Biochemist: The target is an HPr domain-containing protein from Spirochaetota, with this sequence: MVKGTARVTNTKGIHARPSAEIALFAKSVKSTIVLNYDGKTSNPINVLQTIVLEMFEGSEIEIVVTGEDEVEVLEKMKMLISKKYDFA

The starting minibinder is: PLRSRYIIVLINPGDIREAVDRAREELEDQLDEDNVDAVIDAASEVVDDLDEDDSGEIIELDDFEGVDAYVIKEDGEIFLLVEIEYDDDEDDDN

In silico complex, binder last:
Amino acid sequence: MVKGTARVTNTKGIHARPSAEIALFAKSVKSTIVLNYDGKTSNPINVLQTIVLEMFEGSEIEIVVTGEDEVEVLEKMKMLISKKYDFA
Amino acid sequence: PLRSRYIIVLINPGDIREAVDRAREELEDQLDEDNVDAVIDAASEVVDDLDEDDSGEIIELDDFEGVDAYVIKEDGEIFLLVEIEYDDDEDDDN
Repeated sequence: MVKGTARVTNTKGIHARPSAEIALFAKSVKSTIVLNYDGKTSNPINVLQTIVLEMFEGSEIEIVVTGEDEVEVLEKMKMLISKKYDFA
Repeated sequence: PLRSRYIIVLINPGDIREAVDRAREELEDQLDEDNVDAVIDAASEVVDDLDEDDSGEIIELDDFEGVDAYVIKEDGEIFLLVEIEYDDDEDDDN
């Protein structure tokens, strides 16, 4: 099990499009991923759970990964959460 | 600044026509009529294909002006997710 944090930098936050990209990645790995924010928890495989976290620009998200590839998955999740999806 | 509003409508696989009617009523309050018709038509086509086997699938619908829409199948249920983007700078209160 590894833990890390990432800050949301996308201007519109982690809305539907970013959540869908994160879910596709989460479905492709064998590790279990948990996102924690503001006392709420989501499994990022679930797009709707992720959207209801309401991760706005500047949100700090705790990422917990458990599995054989947990270190690589944690690093990728940090990147996906901090990625800019909207350039305007 | 830009903000997003979400409309989430449960589309029950066993009663798709009634689910579409409910989705139309909820969307008509939030979207232009042209966008409502386009989203419903696109969602209906995708849902018909999904009804056969897919689980845990996310399908982005065609591009709509100012609206992003998705069909999401999760735990045997199908959802229409509509994201509406609006500019918080327009303030009619002032």

Structural biologist: Every structure and binding outcome here is predicted, and none is measured.

Biochemist: Does a binder with Glu83 to Ser and Glu85 to Pro outperform the starting design, our first reference?

Structural biologist: No, it is predicted to underperform. On binder strand 4, Glu83 hydrogen-bonds to target His15, and Glu85 forms a salt bridge with target Lys12. The variant cannot be placed reliably on the target. Losing either carboxylate could matter, as could putting proline in a strand.

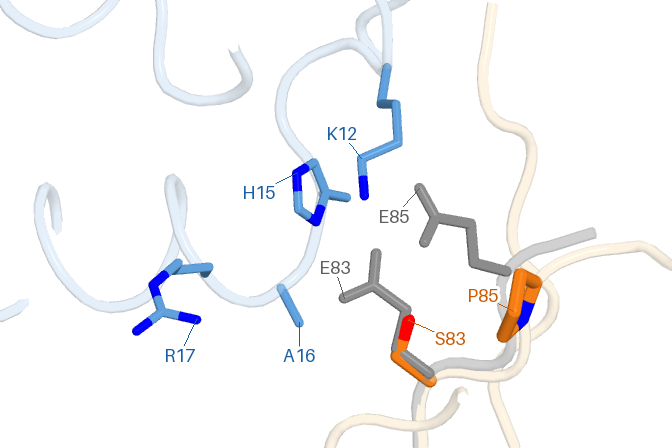
Glu83 to Ser and Glu85 to Pro, overlaid on the reference pose, with old side chains gray, new ones orange, and target Lys12, His15, Ala16 and Arg17 blue. Here and below, any dashes link polar atoms that lie close in one sampled model; the text counts only contacts that most of the models share.

Biochemist: What happens to binding with Glu57 to Tyr and Glu83 to Ser?

Structural biologist: Predicted binding decreases, again without a dependable pose. Binder Glu57, on strand 2, only grazes target Lys27, so I suspect the repeated change at 83, where serine may be too short to reach target His15.

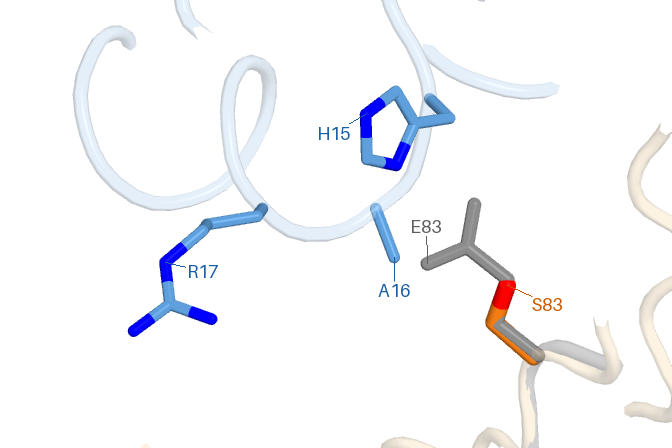
Glu83 to Ser, overlaid on the reference pose beside target His15, Ala16 and Arg17.

Biochemist: Is Glu83 to Val alone a stronger or weaker binder?

Structural biologist: Weaker, by prediction, and its placement is uncertain too. This isolates position 83. Valine suits a strand but cannot replace the hydrogen bond to target His15, suggesting that the site needs glutamate's reach and polarity.

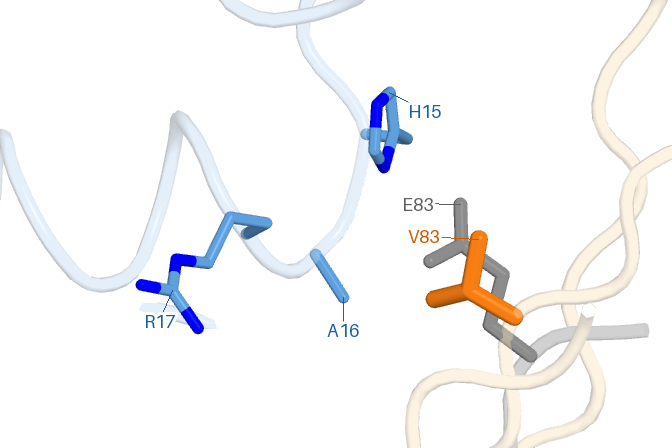
Glu83 to Val, near target His15, Ala16 and Arg17.

Biochemist: Could Ile72 to Leu give a tighter hold?

Structural biologist: Yes, the modelled hold is tighter, and this becomes the reference. Both side chains pack from strand 3 against target Val47. Elsewhere, binder Tyr6 and Glu74 gain hydrogen bonds to the target backbone at Ala16 and Leu48, respectively, and binder Asp68 gains a salt bridge with target Lys12. Binder Glu83 stops packing against target His15. Moving the side chain's branch point may let the sheet settle better.

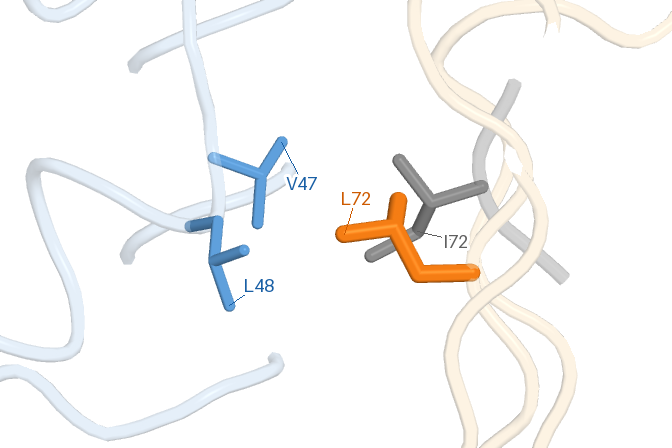
Ile72 to Leu, beside target Val47 and Leu48.

Biochemist: With Phe79 to Gly and Asp93 to Tyr, does binding go down?

Structural biologist: Yes, predicted binding drops sharply, and no convincing pose emerges. Binder Phe79, on strand 4, rests against target Leu48, whereas Asp93 sits in a loop without a lasting contact. Glycine removes a hydrophobic ring and may loosen the strand, making it the likelier cause, though the changes are not separated.

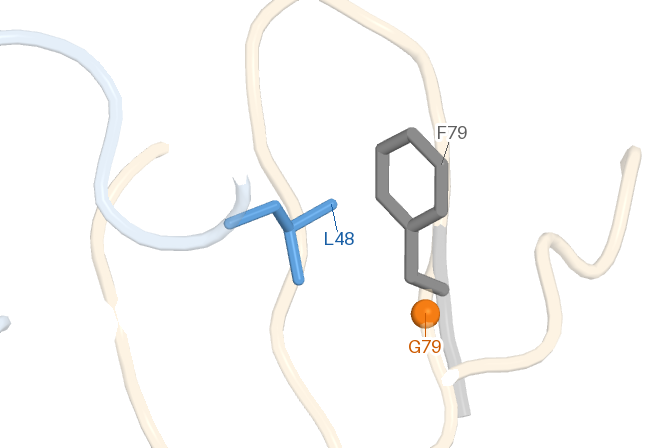
Phe79 to Gly, beside target Leu48.

Biochemist: Does Gly56 to Ile with Glu74 to Gln outperform the reference?

Structural biologist: Yes, it binds better in the prediction, and both changes carry forward. In a binder loop, Gly56 scarcely reaches the target, while isoleucine supplies a nonpolar side chain against the target helix at Ala23 and Lys27. Nearby, the backbone of binder Asp54 gains a hydrogen bond to that lysine. On strand 3, Gln74 adds a hydrogen bond to target Asn46 and keeps one to the Val47 backbone, but loses the bond to Leu48. Either change could account for the gain.

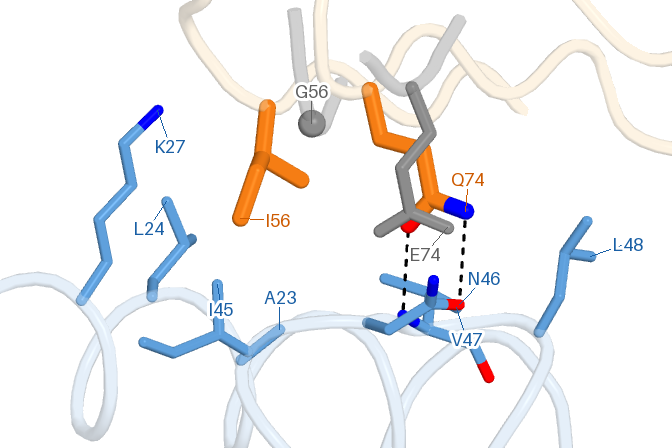
Gly56 to Ile and Glu74 to Gln, with target Ala23, Lys27, Asn46, Val47 and Leu48.

Biochemist: What happens with Glu60 to Pro and Asp75 to Gln?

Structural biologist: Computed binding increases, giving a new reference. Binder position 60, on strand 2, trades its salt bridge with target Arg17 for a glancing contact, while loop residue 75 begins to brush target Ile45 and Asn46. Binder Glu85 also loses its salt bridge. In return, binder Asp54 forms one with target Lys27, and binder Tyr70 and Gln74 pack against target Arg17 and Val47, respectively. The benefit may be indirect, as the changed residues' own contacts don't explain it.

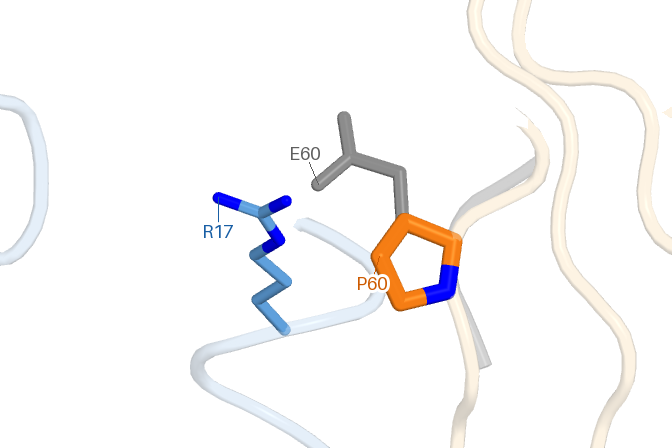
Glu60 to Pro, beside target Arg17.

Biochemist: Is the Tyr6 to Gln variant stronger or weaker?

Structural biologist: It is predicted to be much weaker. From binder strand 1, Tyr6 lies against target Ala16 and Ile51 and hydrogen-bonds to the Ala16 backbone. Glutamine keeps only the Ile51 contact, and binder Arg3 loses touch with target Phe56. Tyrosine probably fits because its rigid ring both fills space and positions a hydroxyl.

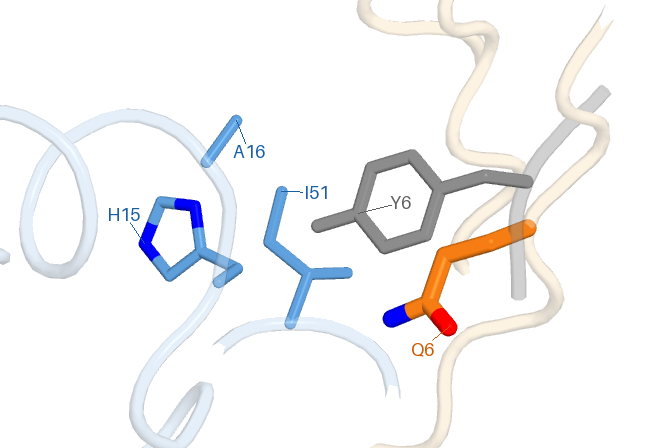
Tyr6 to Gln, among target His15, Ala16 and Ile51.

Biochemist: Could Arg3 to Phe with Leu81 to Ile tighten the hold?

Structural biologist: No, the expected hold is looser. On strand 1, Phe3 fails to keep arginine's contact with target Phe56. On strand 4, Ile81 packs against target Leu48, which leucine only skims, but binder Tyr6 loses its contacts with target Ala16, and binder Gln74 its packing against target Asn46. Those losses seem to outweigh the local gain, though neither change can be singled out.

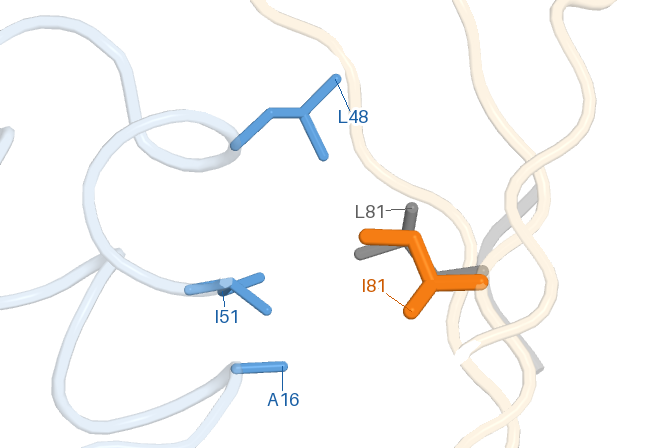
Leu81 to Ile, near target Ala16, Leu48 and Ile51.

Biochemist: If I introduce Pro1 to Glu and Tyr6 to Ile, does binding fall?

Structural biologist: Yes, it falls steeply in the prediction, and the binder shifts position. Glu1 loses proline's contact with target Phe56, while Ile6 keeps target Ile51 but loses Ala16. Binder Arg3 and Glu85 also part from target Phe56 and Lys12. Position 1 may contribute, but both replacements for Tyr6 lose the same backbone hydrogen bond.

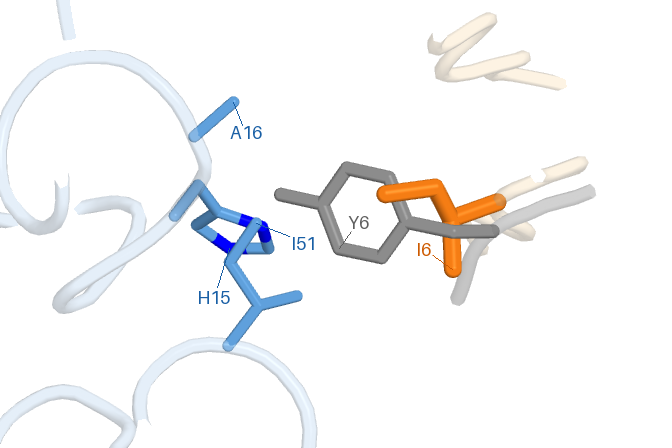
Tyr6 to Ile, among target His15, Ala16 and Ile51.

Biochemist: Does Glu85 to Leu outperform the reference?

Structural biologist: No, they are predicted to perform alike, so Glu85 stays. Both residues lie against target Lys12. The reference already lacks that salt bridge, so contact with lysine's hydrocarbon stem may be enough.

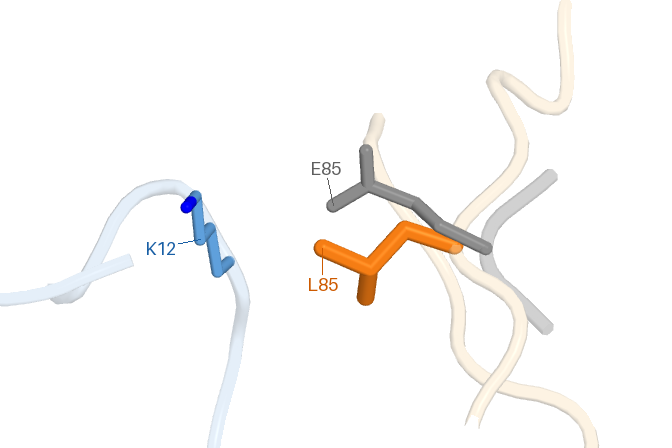
Glu85 to Leu, beside target Lys12.

Biochemist: What does Leu2 to Ile do to binding?

Structural biologist: Modelled binding increases, and Ile2 joins the reference. Either residue packs from strand 1 against target Lys12, while elsewhere binder Gln75 gains a hydrogen bond to target Asn46. Isoleucine's preference for strands may help, but the local contacts show no clear cause.

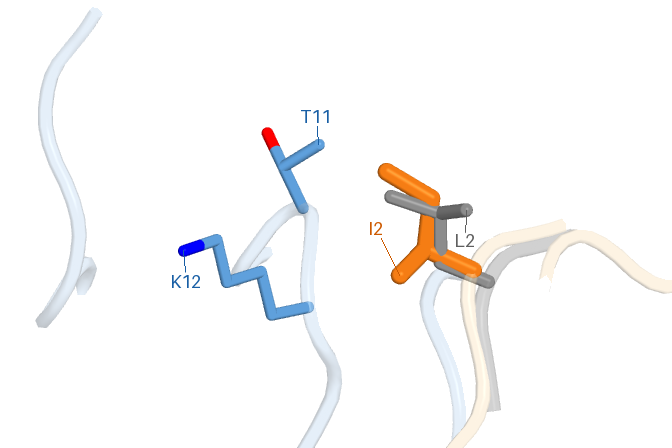
Leu2 to Ile, near target Thr11 and Lys12.

Biochemist: Is Pro1 to Tyr with Ile8 to Met stronger or weaker?

Structural biologist: Weaker, as computed. Tyr1 keeps the contact with target Phe56. Along strand 1, Met8 reaches target Ile51 and Val52 as well as isoleucine's partner, Leu48, and binder Tyr6 adds packing against target His15. These extra contacts don't explain the decline, although methionine's flexibility might carry a cost.

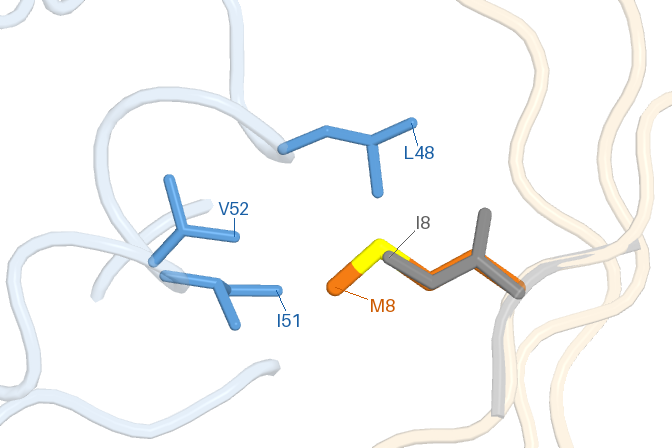
Ile8 to Met, beside target Leu48, Ile51 and Val52.

Biochemist: Could Ile56 to Tyr and Gln74 to His give a tighter hold?

Structural biologist: No, the predicted hold is far looser. Tyr56 keeps target Ala23 and Lys27, adding a hydrogen bond from its backbone to the lysine, but loses the contact Ile56 now makes with target Leu24. His74 still touches target Asn46 but makes neither of glutamine's hydrogen bonds. Binder Asp54 loses its salt bridge, and binder Pro1 and Ile58 lose some packing, although Glu83 regains its bond to target His15. One or both rings may fit poorly.

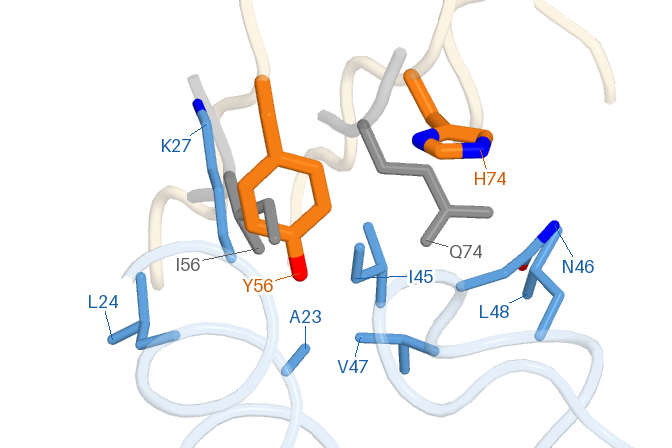
Ile56 to Tyr and Gln74 to His, with target Ala23, Leu24, Lys27, Asn46 and Val47.

Biochemist: With Pro1 to Ser and Ile58 to Leu, does binding go down?

Structural biologist: No, it is predicted to go up, and both changes are kept. Ser1 still meets target Phe56. On strand 2, Leu58 retains target Ala16 and Ala20 and adds Arg17, while binder Leu81 moves from target Leu48 to Ile51. Leucine may follow this helix surface better, though serine could share the credit.

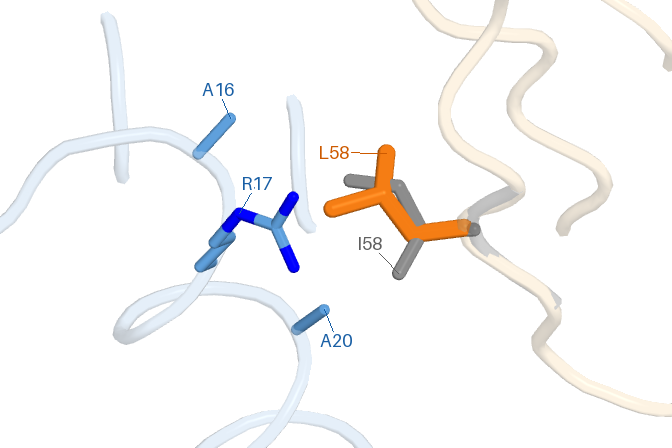
Ile58 to Leu, against target Ala16, Arg17 and Ala20.

Biochemist: Does Val46 to Glu outperform the reference?

Structural biologist: No, predicted binding is similar, so valine stays. This position on binder helix 2 makes no consistent target contact with either side chain. Binder Ser1 loses its contact with target Phe56, apparently at little cost.

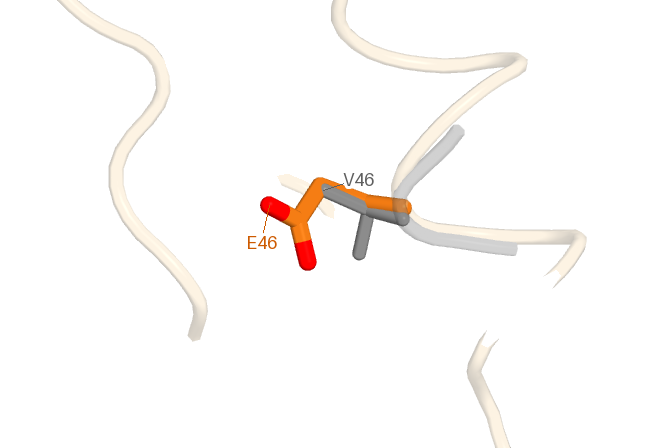
Val46 to Glu, with no target residue close enough to show.

Biochemist: What happens with Tyr70 to Phe?

Structural biologist: Computed binding stays put, and Tyr70 remains. From strand 3, tyrosine packs against target Ala16 and Arg17 and hydrogen-bonds to the arginine. Phenylalanine keeps only Ala16, suggesting that this hydroxyl is dispensable, perhaps because water bonds to the arginine just as well.

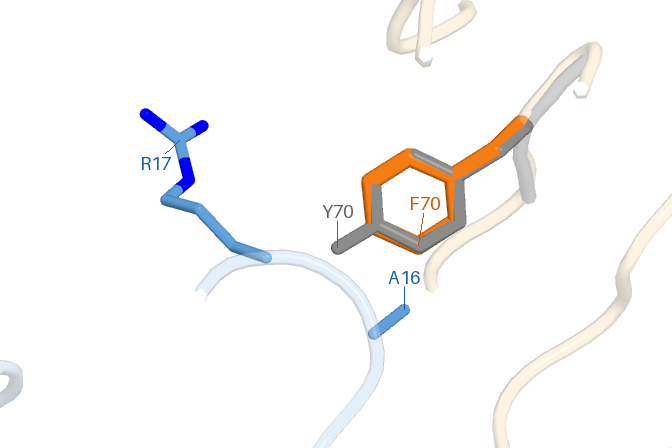
Tyr70 to Phe, beside target Ala16 and Arg17.

Biochemist: Which design is best overall?

Structural biologist: The one combining Pro1 to Ser, Leu2 to Ile, Gly56 to Ile, Ile58 to Leu, Glu60 to Pro, Ile72 to Leu, Glu74 to Gln and Asp75 to Gln. It is predicted to bind far better than the start, with a confidently modelled interface: SIRSRYIIVLINPGDIREAVDRAREELEDQLDEDNVDAVIDAASEVVDDLDEDDSIELIPLDDFEGVDAYVLKQQGEIFLLVEIEYDDDEDDDN

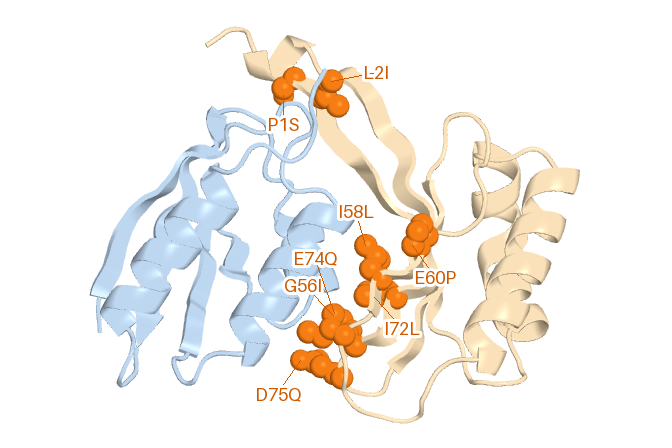
The final complex, with the target pale blue, the binder pale orange and side chains that differ from the start as orange spheres.

Biochemist: So what does this target want from a binder?

Structural biologist: The predictions favor a sheet with well-fitted hydrophobic side chains. Binder Ile8, Leu72, Phe79 and Leu81 cover target Val47, Leu48 and Ile51. Binder Ile56 and Leu58 follow the target helix from Ala16 to Lys27, and binder Ile2 meets target Lys12. Shape matters, since leucine is preferred at 72 but isoleucine at 2.

They also favor particular polar groups: binder Tyr6 reaching the target's Ala16 backbone, and Glu83 beside target His15. Binder Gln74 and Gln75 at target Asn46, and binder Asp54 at target Lys27, complete the interface, though their separate contributions are unknown. Binder position 70 tolerates phenylalanine, and 85 tolerates leucine.

The clearest things to avoid are replacing binder Tyr6 or shortening Glu83. Paired changes also caution against removing the ring at 79, replacing Arg3, or putting rings at 56 and 74.